Scientist: The target is a transposase from Thermoprotei, possibly a single domain of it, with this sequence: MSKVRIIDGYRRILAVQREYVEELKEYNNLVKKFGFYLKPTHVVSVKGKKYIYHGRYWWKITYVREHGKTKVKWKYVGKDVPRGLPQPPRNPLKGLNYMREGNDVILNLDSFSKFKHIFYGLKLVIKE

The starting design is an 82-residue minibinder: MEEKLEELKKLMKKVQDKNEEVKNVVDLVLMVLDQDSDVIRLFIKYQIKKLKDIMKKYGKDEDIEKVIKLAKSIIDELKKQQ

Here is the predicted structure of the unmutated complex.
Amino acid sequence: MSKVRIIDGYRRILAVQREYVEELKEYNNLVKKFGFYLKPTHVVSVKGKKYIYHGRYWWKITYVREHGKTKVKWKYVGKDVPRGLPQPPRNPLKGLNYMREGNDVILNLDSFSKFKHIFYGLKLVIKE
Amino acid sequence: MEEKLEELKKLMKKVQDKNEEVKNVVDLVLMVLDQDSDVIRLFIKYQIKKLKDIMKKYGKDEDIEKVIKLAKSIIDELKKQQ
């Protein structure tokens, strides 16, 4: 499948995400009081390569007593907003997935088409 | 090549308001016309497939067929420059 490298594309992704991260921080300060945390990305490392998935990744913070000590456990609970919590701020990058190489990103043509406006003016190089 | 690219821009602007899927194709093609020729060729080739699918979904359109014909001519000319 055809892929493109977007020169400096990661810097653009960070620039778009900056405002969202501030809104998300305020939202997470609220939902942490109910034992939840919303991560905006999932990162997978395979053979030294980083694959980044933008979305909604909910975690539940639980406290368990073991041998008289309280331990913090994190449990992934899915992509759906937990019952009773307000709606999170919209992630403008939801569904954007790519391989990161330094400041560049590599993704397929469909993904580029969906997010083309954040990469306006950047140089593209065919991958393969 | 510049004359064909300008004609393509005119034809694409003529069809861009037919539906949202055509608008997306037009926006993408116009966005990549300043890239290297191999990138332009790859993207136009991909968008020709999208335009054919759009016509299967919404019916044949004489202006979209003209865009496809010109786009194929541009691809062929860009290929000869390689």

How does it sit on the target?

Colleague: It uses its second and third helices and the loop between them. In helix 2, L28 and M31 rest against the target's F112 and K116, with M31 also reaching Y120. The binder's loop residue Q35 hydrogen-bonds to the backbone of target L122 and L124. From helix 3, D38, V39, L42 and F43 cover a largely hydrophobic patch formed by the target's S2, V4, L109, F112, L124 and I126. Further along, binder Y46 hydrogen-bonds to target D110, and binder K50 forms a salt bridge with the same aspartate. Every structure and outcome here comes from computation, with no experimental measurement behind it.

Scientist: What does K10→S do?

Colleague: It is predicted to be neutral. Position 10 lies in the binder's first helix, and neither lysine nor serine makes a lasting contact with the target. Binder L28 picks up a contact with target S113, to no evident advantage, and the starting design stays.

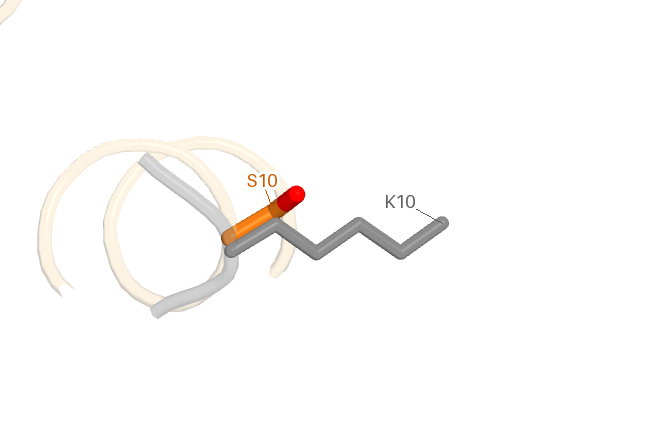
K10→S, with no target residue near enough to draw; in the close-ups the old side chain is gray, the new one orange and target residues blue. Only one of the repeated predictions is pictured each time, with dashes for its possible hydrogen bonds; the text counts only contacts that most of the models share.

Scientist: And L28→T, in helix 2?

Colleague: The modelled interface improves, making this the best design so far. Leucine lay against the target's F112 and K116, whereas the smaller threonine keeps only K116. Elsewhere in the binder, N24 gains a hydrogen bond to K116, V32 meets F112, and Y46 rests against D110. A shorter side chain may let the helix settle more snugly on the target.

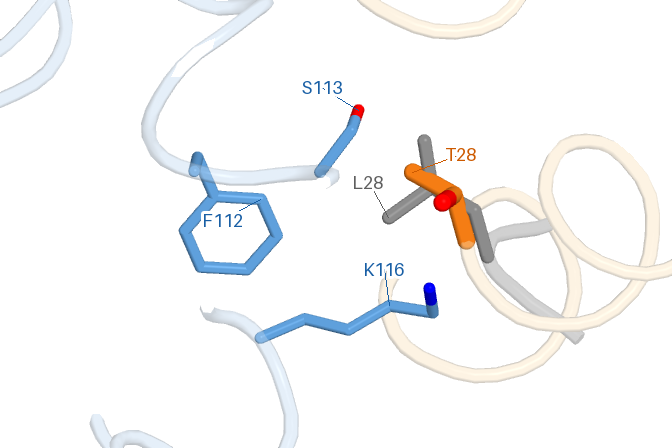
L28→T beside target F112, S113 and K116.

Scientist: With T28 carried forward, what about F43→L?

Colleague: That scores below the best design so far. The phenylalanine in helix 3 spans the target's V4, L109, F112 and L124, while leucine reaches only L109 and F112. Binder T28 gains a hydrogen bond to target K116, but binder Q35 loses touch with target K123. Leucine is hydrophobic too, so the likely problem is that it is too small to fill the patch. F43 stays.

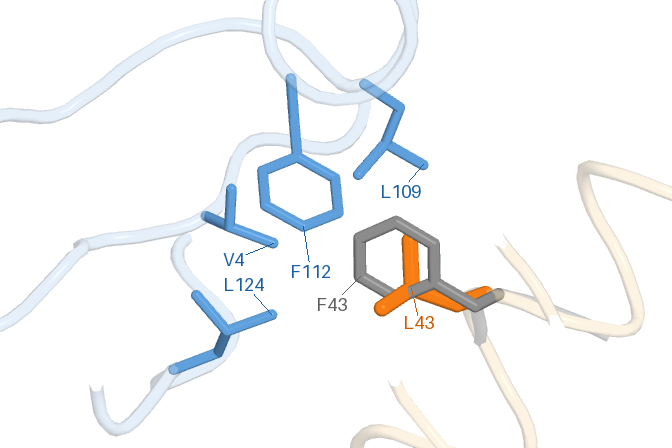
F43→L among target V4, L109, F112 and L124.

Scientist: How does Q35→W fare?

Colleague: It is predicted to be strongly deleterious and is dropped. Glutamine hydrogen-bonds to the backbone of target L122 and L124 and lies against K123 and L124. With tryptophan, the binder has no reliable placement, so there are no new contacts to describe. Presumably a bulky ring cannot replace an amide that both donates and accepts hydrogen bonds along exposed backbone.

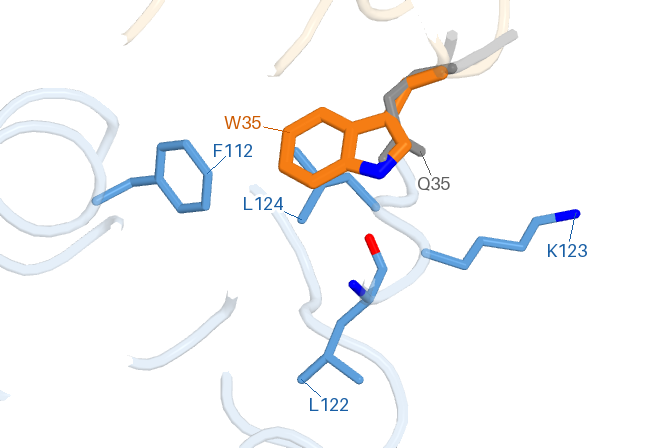
Q35→W laid onto the earlier design's pose, with target F112, L122, K123 and L124.

Scientist: What happens with M31→L?

Colleague: The score is about level, so methionine stays. At this point it touches the target's F112, K116, F119 and Y120, and leucine keeps all but F119. That contact seems dispensable.

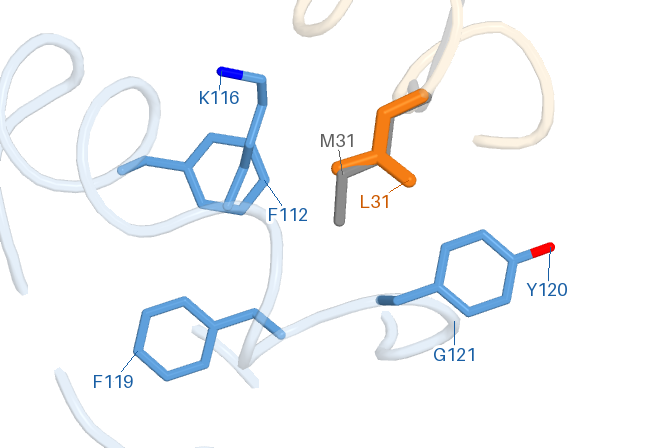
M31→L near target F112, K116, F119, Y120 and G121.

Scientist: And D36→A, in the binder's loop?

Colleague: It is predicted to be neutral and is not kept. Alanine gives up the aspartate's salt bridge with target K123, and binder Q35 also stops touching that lysine. Salt bridges exposed to water often contribute little, which may be the case here.

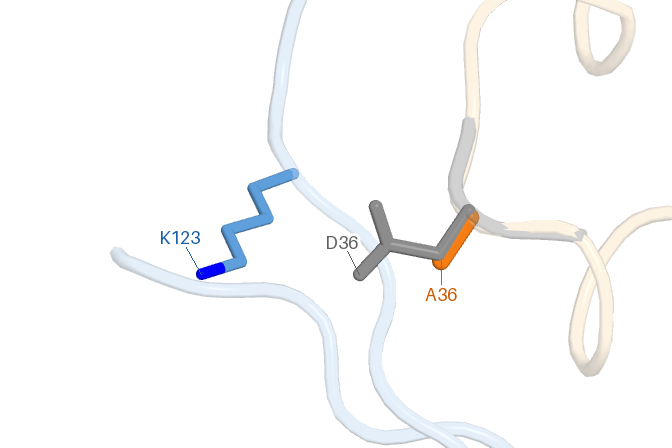
D36→A next to target K123.

Scientist: What does M31→Q give?

Colleague: This substitution is predicted to boost binding and joins T28 in the best design so far. Glutamine gives up methionine's contacts with target F112 and F119, still lies against K116 and Y120, and adds a hydrogen bond to the backbone of K116. It has about methionine's reach but a polar tip. Since leucine made no difference here, the new hydrogen bond is the likeliest source of the gain.

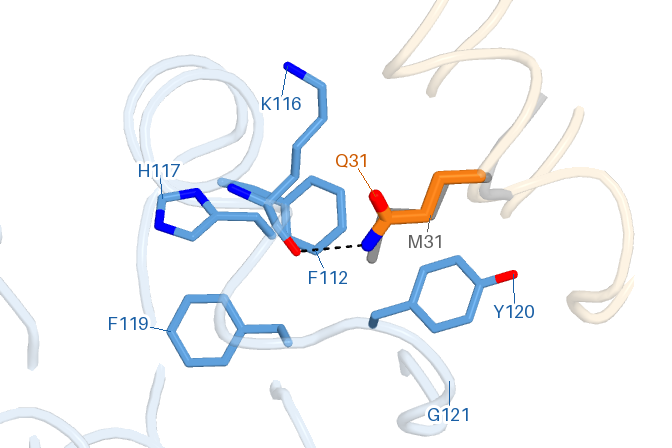
M31→Q with target F112, K116, H117, F119, Y120 and G121.

Scientist: How about K23→R?

Colleague: The modelled interface is essentially unchanged, and lysine stays. The swap preserves a positive charge in helix 2, at a position where neither residue engages the target.

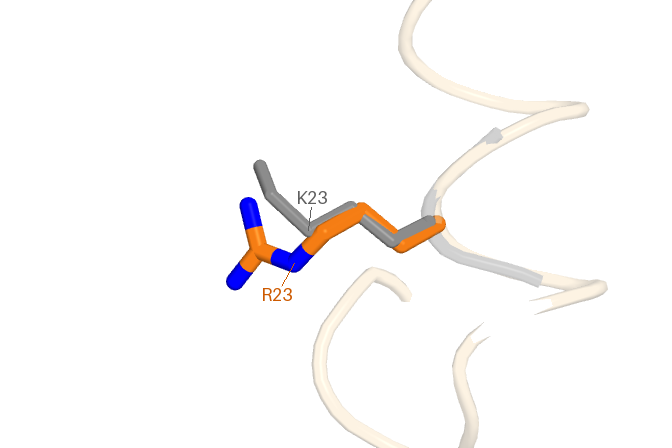
K23→R, with no target residue in drawing range.

Scientist: What comes of Y46→H/Q47→N?

Colleague: The pair is superior by the score, and both are carried forward. Histidine keeps tyrosine's contact with target L109 and its hydrogen bond to D110, though it no longer presses against that aspartate. Binder Q47 only grazed target S113, and asparagine makes no persistent contact. The smaller ring may suit this polar edge, but the contacts do not really explain the gain, and neither substitution can be credited alone.

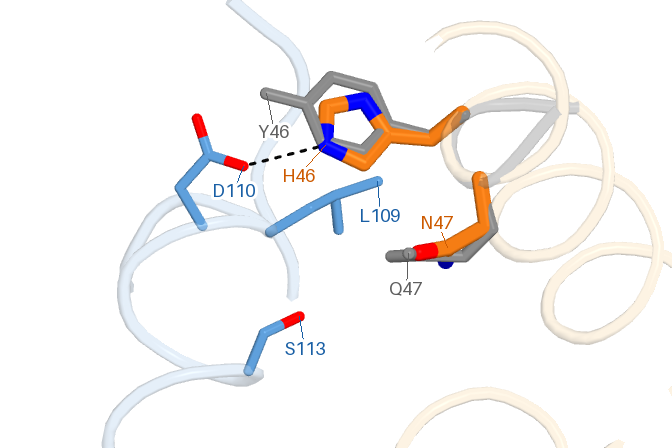
Y46→H/Q47→N near target L109, D110 and S113.

Scientist: And Q35→N/K50→P?

Colleague: The modelled interface deteriorates sharply, so both are discarded. The shorter asparagine still touches target L124 and bonds to its backbone, but loses the hydrogen bond to L122 and the contact with K123. Proline removes the salt bridge to target D110 and, lacking a backbone NH, may distort helix 3. Binder T28 also loses a hydrogen bond to target S113, and binder D36 its salt bridge with K123. New contacts from binder V39 to target V125 and I126 do not compensate. Either substitution, or both, could be responsible.

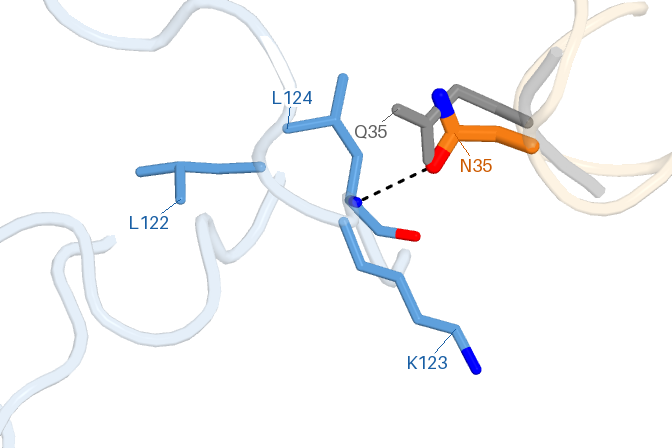
Q35→N with target L122, K123 and L124.

Scientist: What about D38→P/K49→G?

Colleague: Together they score far below the best design so far and are not kept. Binder D38 rested on target I126, while K49 had no stable contact, and the variant cannot be placed on the target with any certainty. Both positions are in helix 3, and proline and glycine each tend to destabilize helices, so this trial cannot apportion the blame.

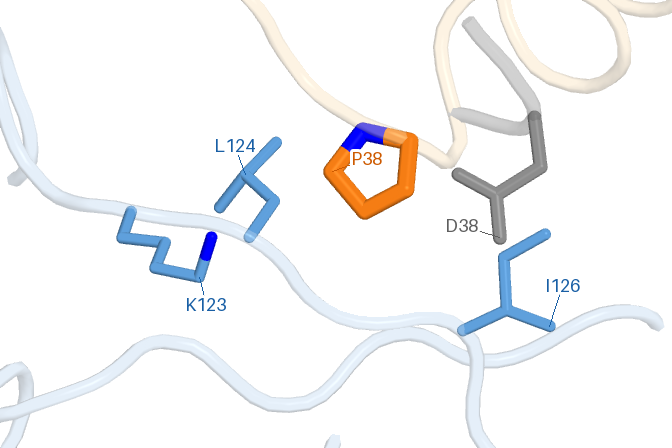
D38→P laid onto the earlier design's pose, with target K123, L124 and I126.

Scientist: And D38→P by itself?

Colleague: It is predicted to diminish binding greatly, so D38 stays. Where aspartate lay against target I126, there is again no dependable pose. The proline is therefore enough to cause such a loss, though this does not clear K49→G. It may disturb the start of helix 3, close to the binder's Q35 loop, or the aspartate itself may be needed.

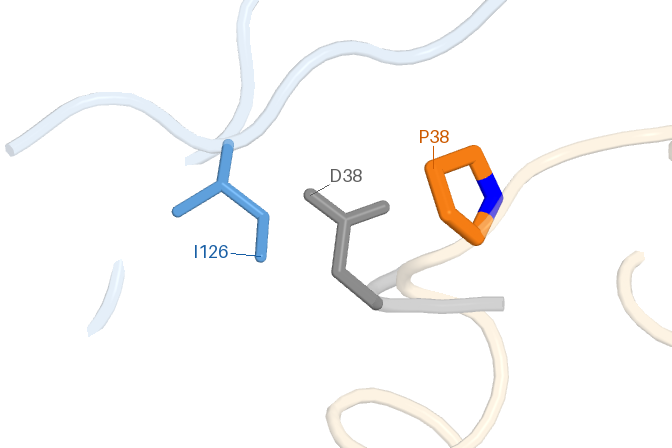
D38→P laid onto the earlier design's pose, beside target I126.

Scientist: What does V26→A/Q81→M do?

Colleague: The pair scores about the same and is left out. These positions, in the binder's second and fourth helices, make no sustained contact with the target before or after.

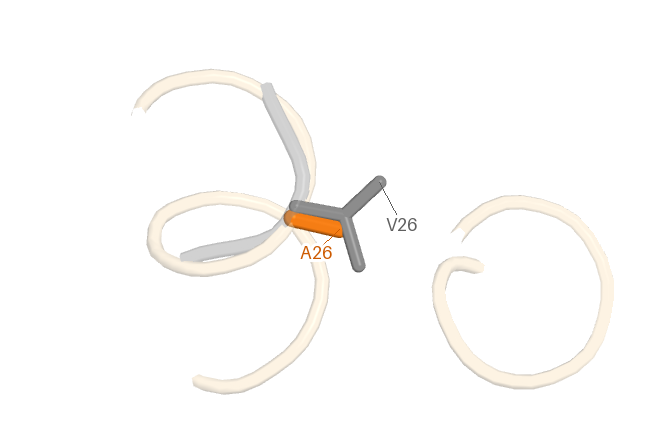
V26→A, with no target residue close enough to show.

Scientist: How does F43→L fare now that Q31, H46 and N47 are in place?

Colleague: It is again inferior by the score. Of phenylalanine's target partners V4, L109, F112 and L124, leucine now retains only L109, and binder T28 loses its hydrogen bond to target S113. The same result in both backgrounds supports the idea that this patch needs the large ring, and F43 remains.

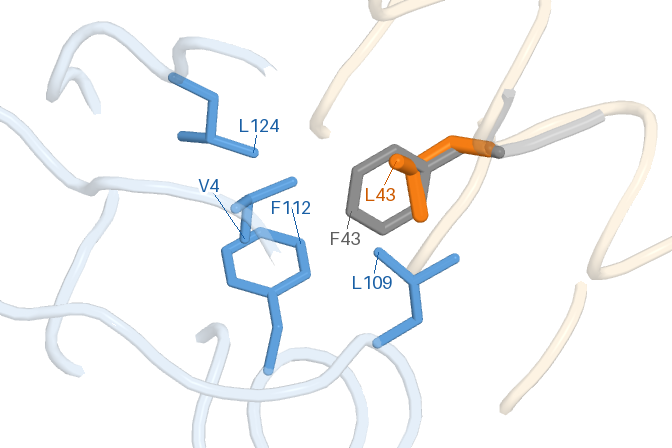
F43→L with target V4, L109, F112 and L124.

Scientist: And V26→A alone?

Colleague: It is predicted to be neutral, as it was alongside Q81→M. Neither valine nor alanine holds a contact with the target, and valine stays.

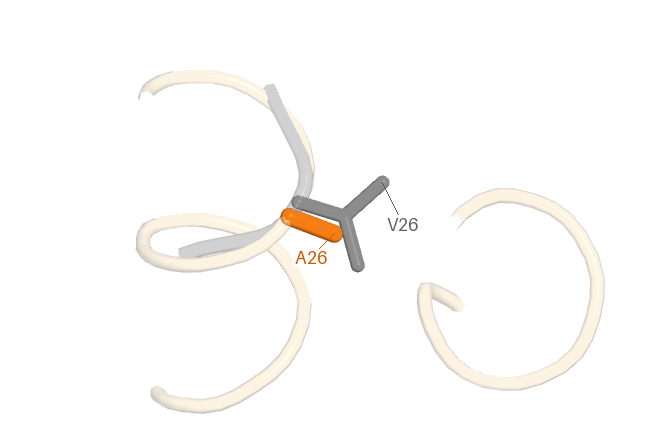
V26→A, with no target residue near enough to draw.

Scientist: What about K18→I?

Colleague: The score barely moves, and the substitution is not adopted. It trades a charge for a hydrophobic side chain in a binder loop, but neither residue settles against the target.

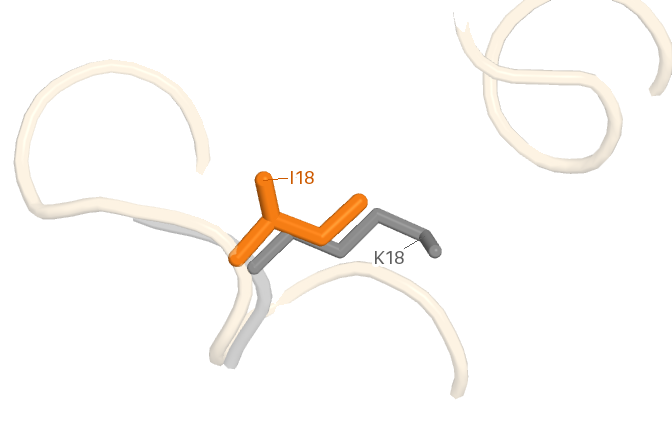
K18→I, with no target residue in drawing range.

Scientist: Which design comes out best overall?

Colleague: The one carrying L28→T/M31→Q/Y46→H/Q47→N. It scores far above the starting design, and its interface is predicted with confidence. Its sequence is: MEEKLEELKKLMKKVQDKNEEVKNVVDTVLQVLDQDSDVIRLFIKHNIKKLKDIMKKYGKDEDIEKVIKLAKSIIDELKKQQ

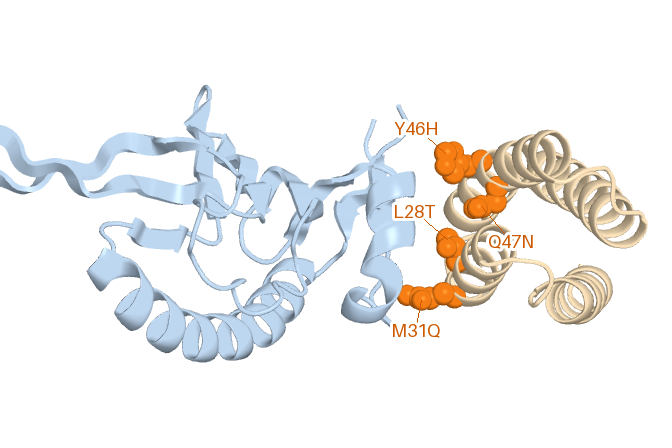
The whole final complex, with the target pale blue, the binder pale orange and side chains that differ from the start as orange spheres.

Scientist: So what does this target want from a binder?

Colleague: The predictions favor a hydrophobic center with well-placed polar groups around it. The center is a large aromatic residue at binder position 43, spanning target V4, L109, F112 and L124, accompanied by binder V32, V39 and L42. In the loop, they favor glutamine at 35, which reaches the backbone of both target L122 and L124.

Along helix 2, they prefer a small polar threonine at 28, which ends up hydrogen-bonded to target S113, and glutamine at 31, bonded to the backbone of target K116. At the other edge, binder H46 and K50 supply a hydrogen bond and a salt bridge to target D110, although H46 was only tried together with N47, and K50 was never changed alone.

The predictions argue against shrinking F43 to leucine, putting tryptophan at 35, placing proline at 38, and combining Q35→N with K50→P. The salt bridge from binder D36 appears optional, and the substitutions tried away from the interface make little computed difference.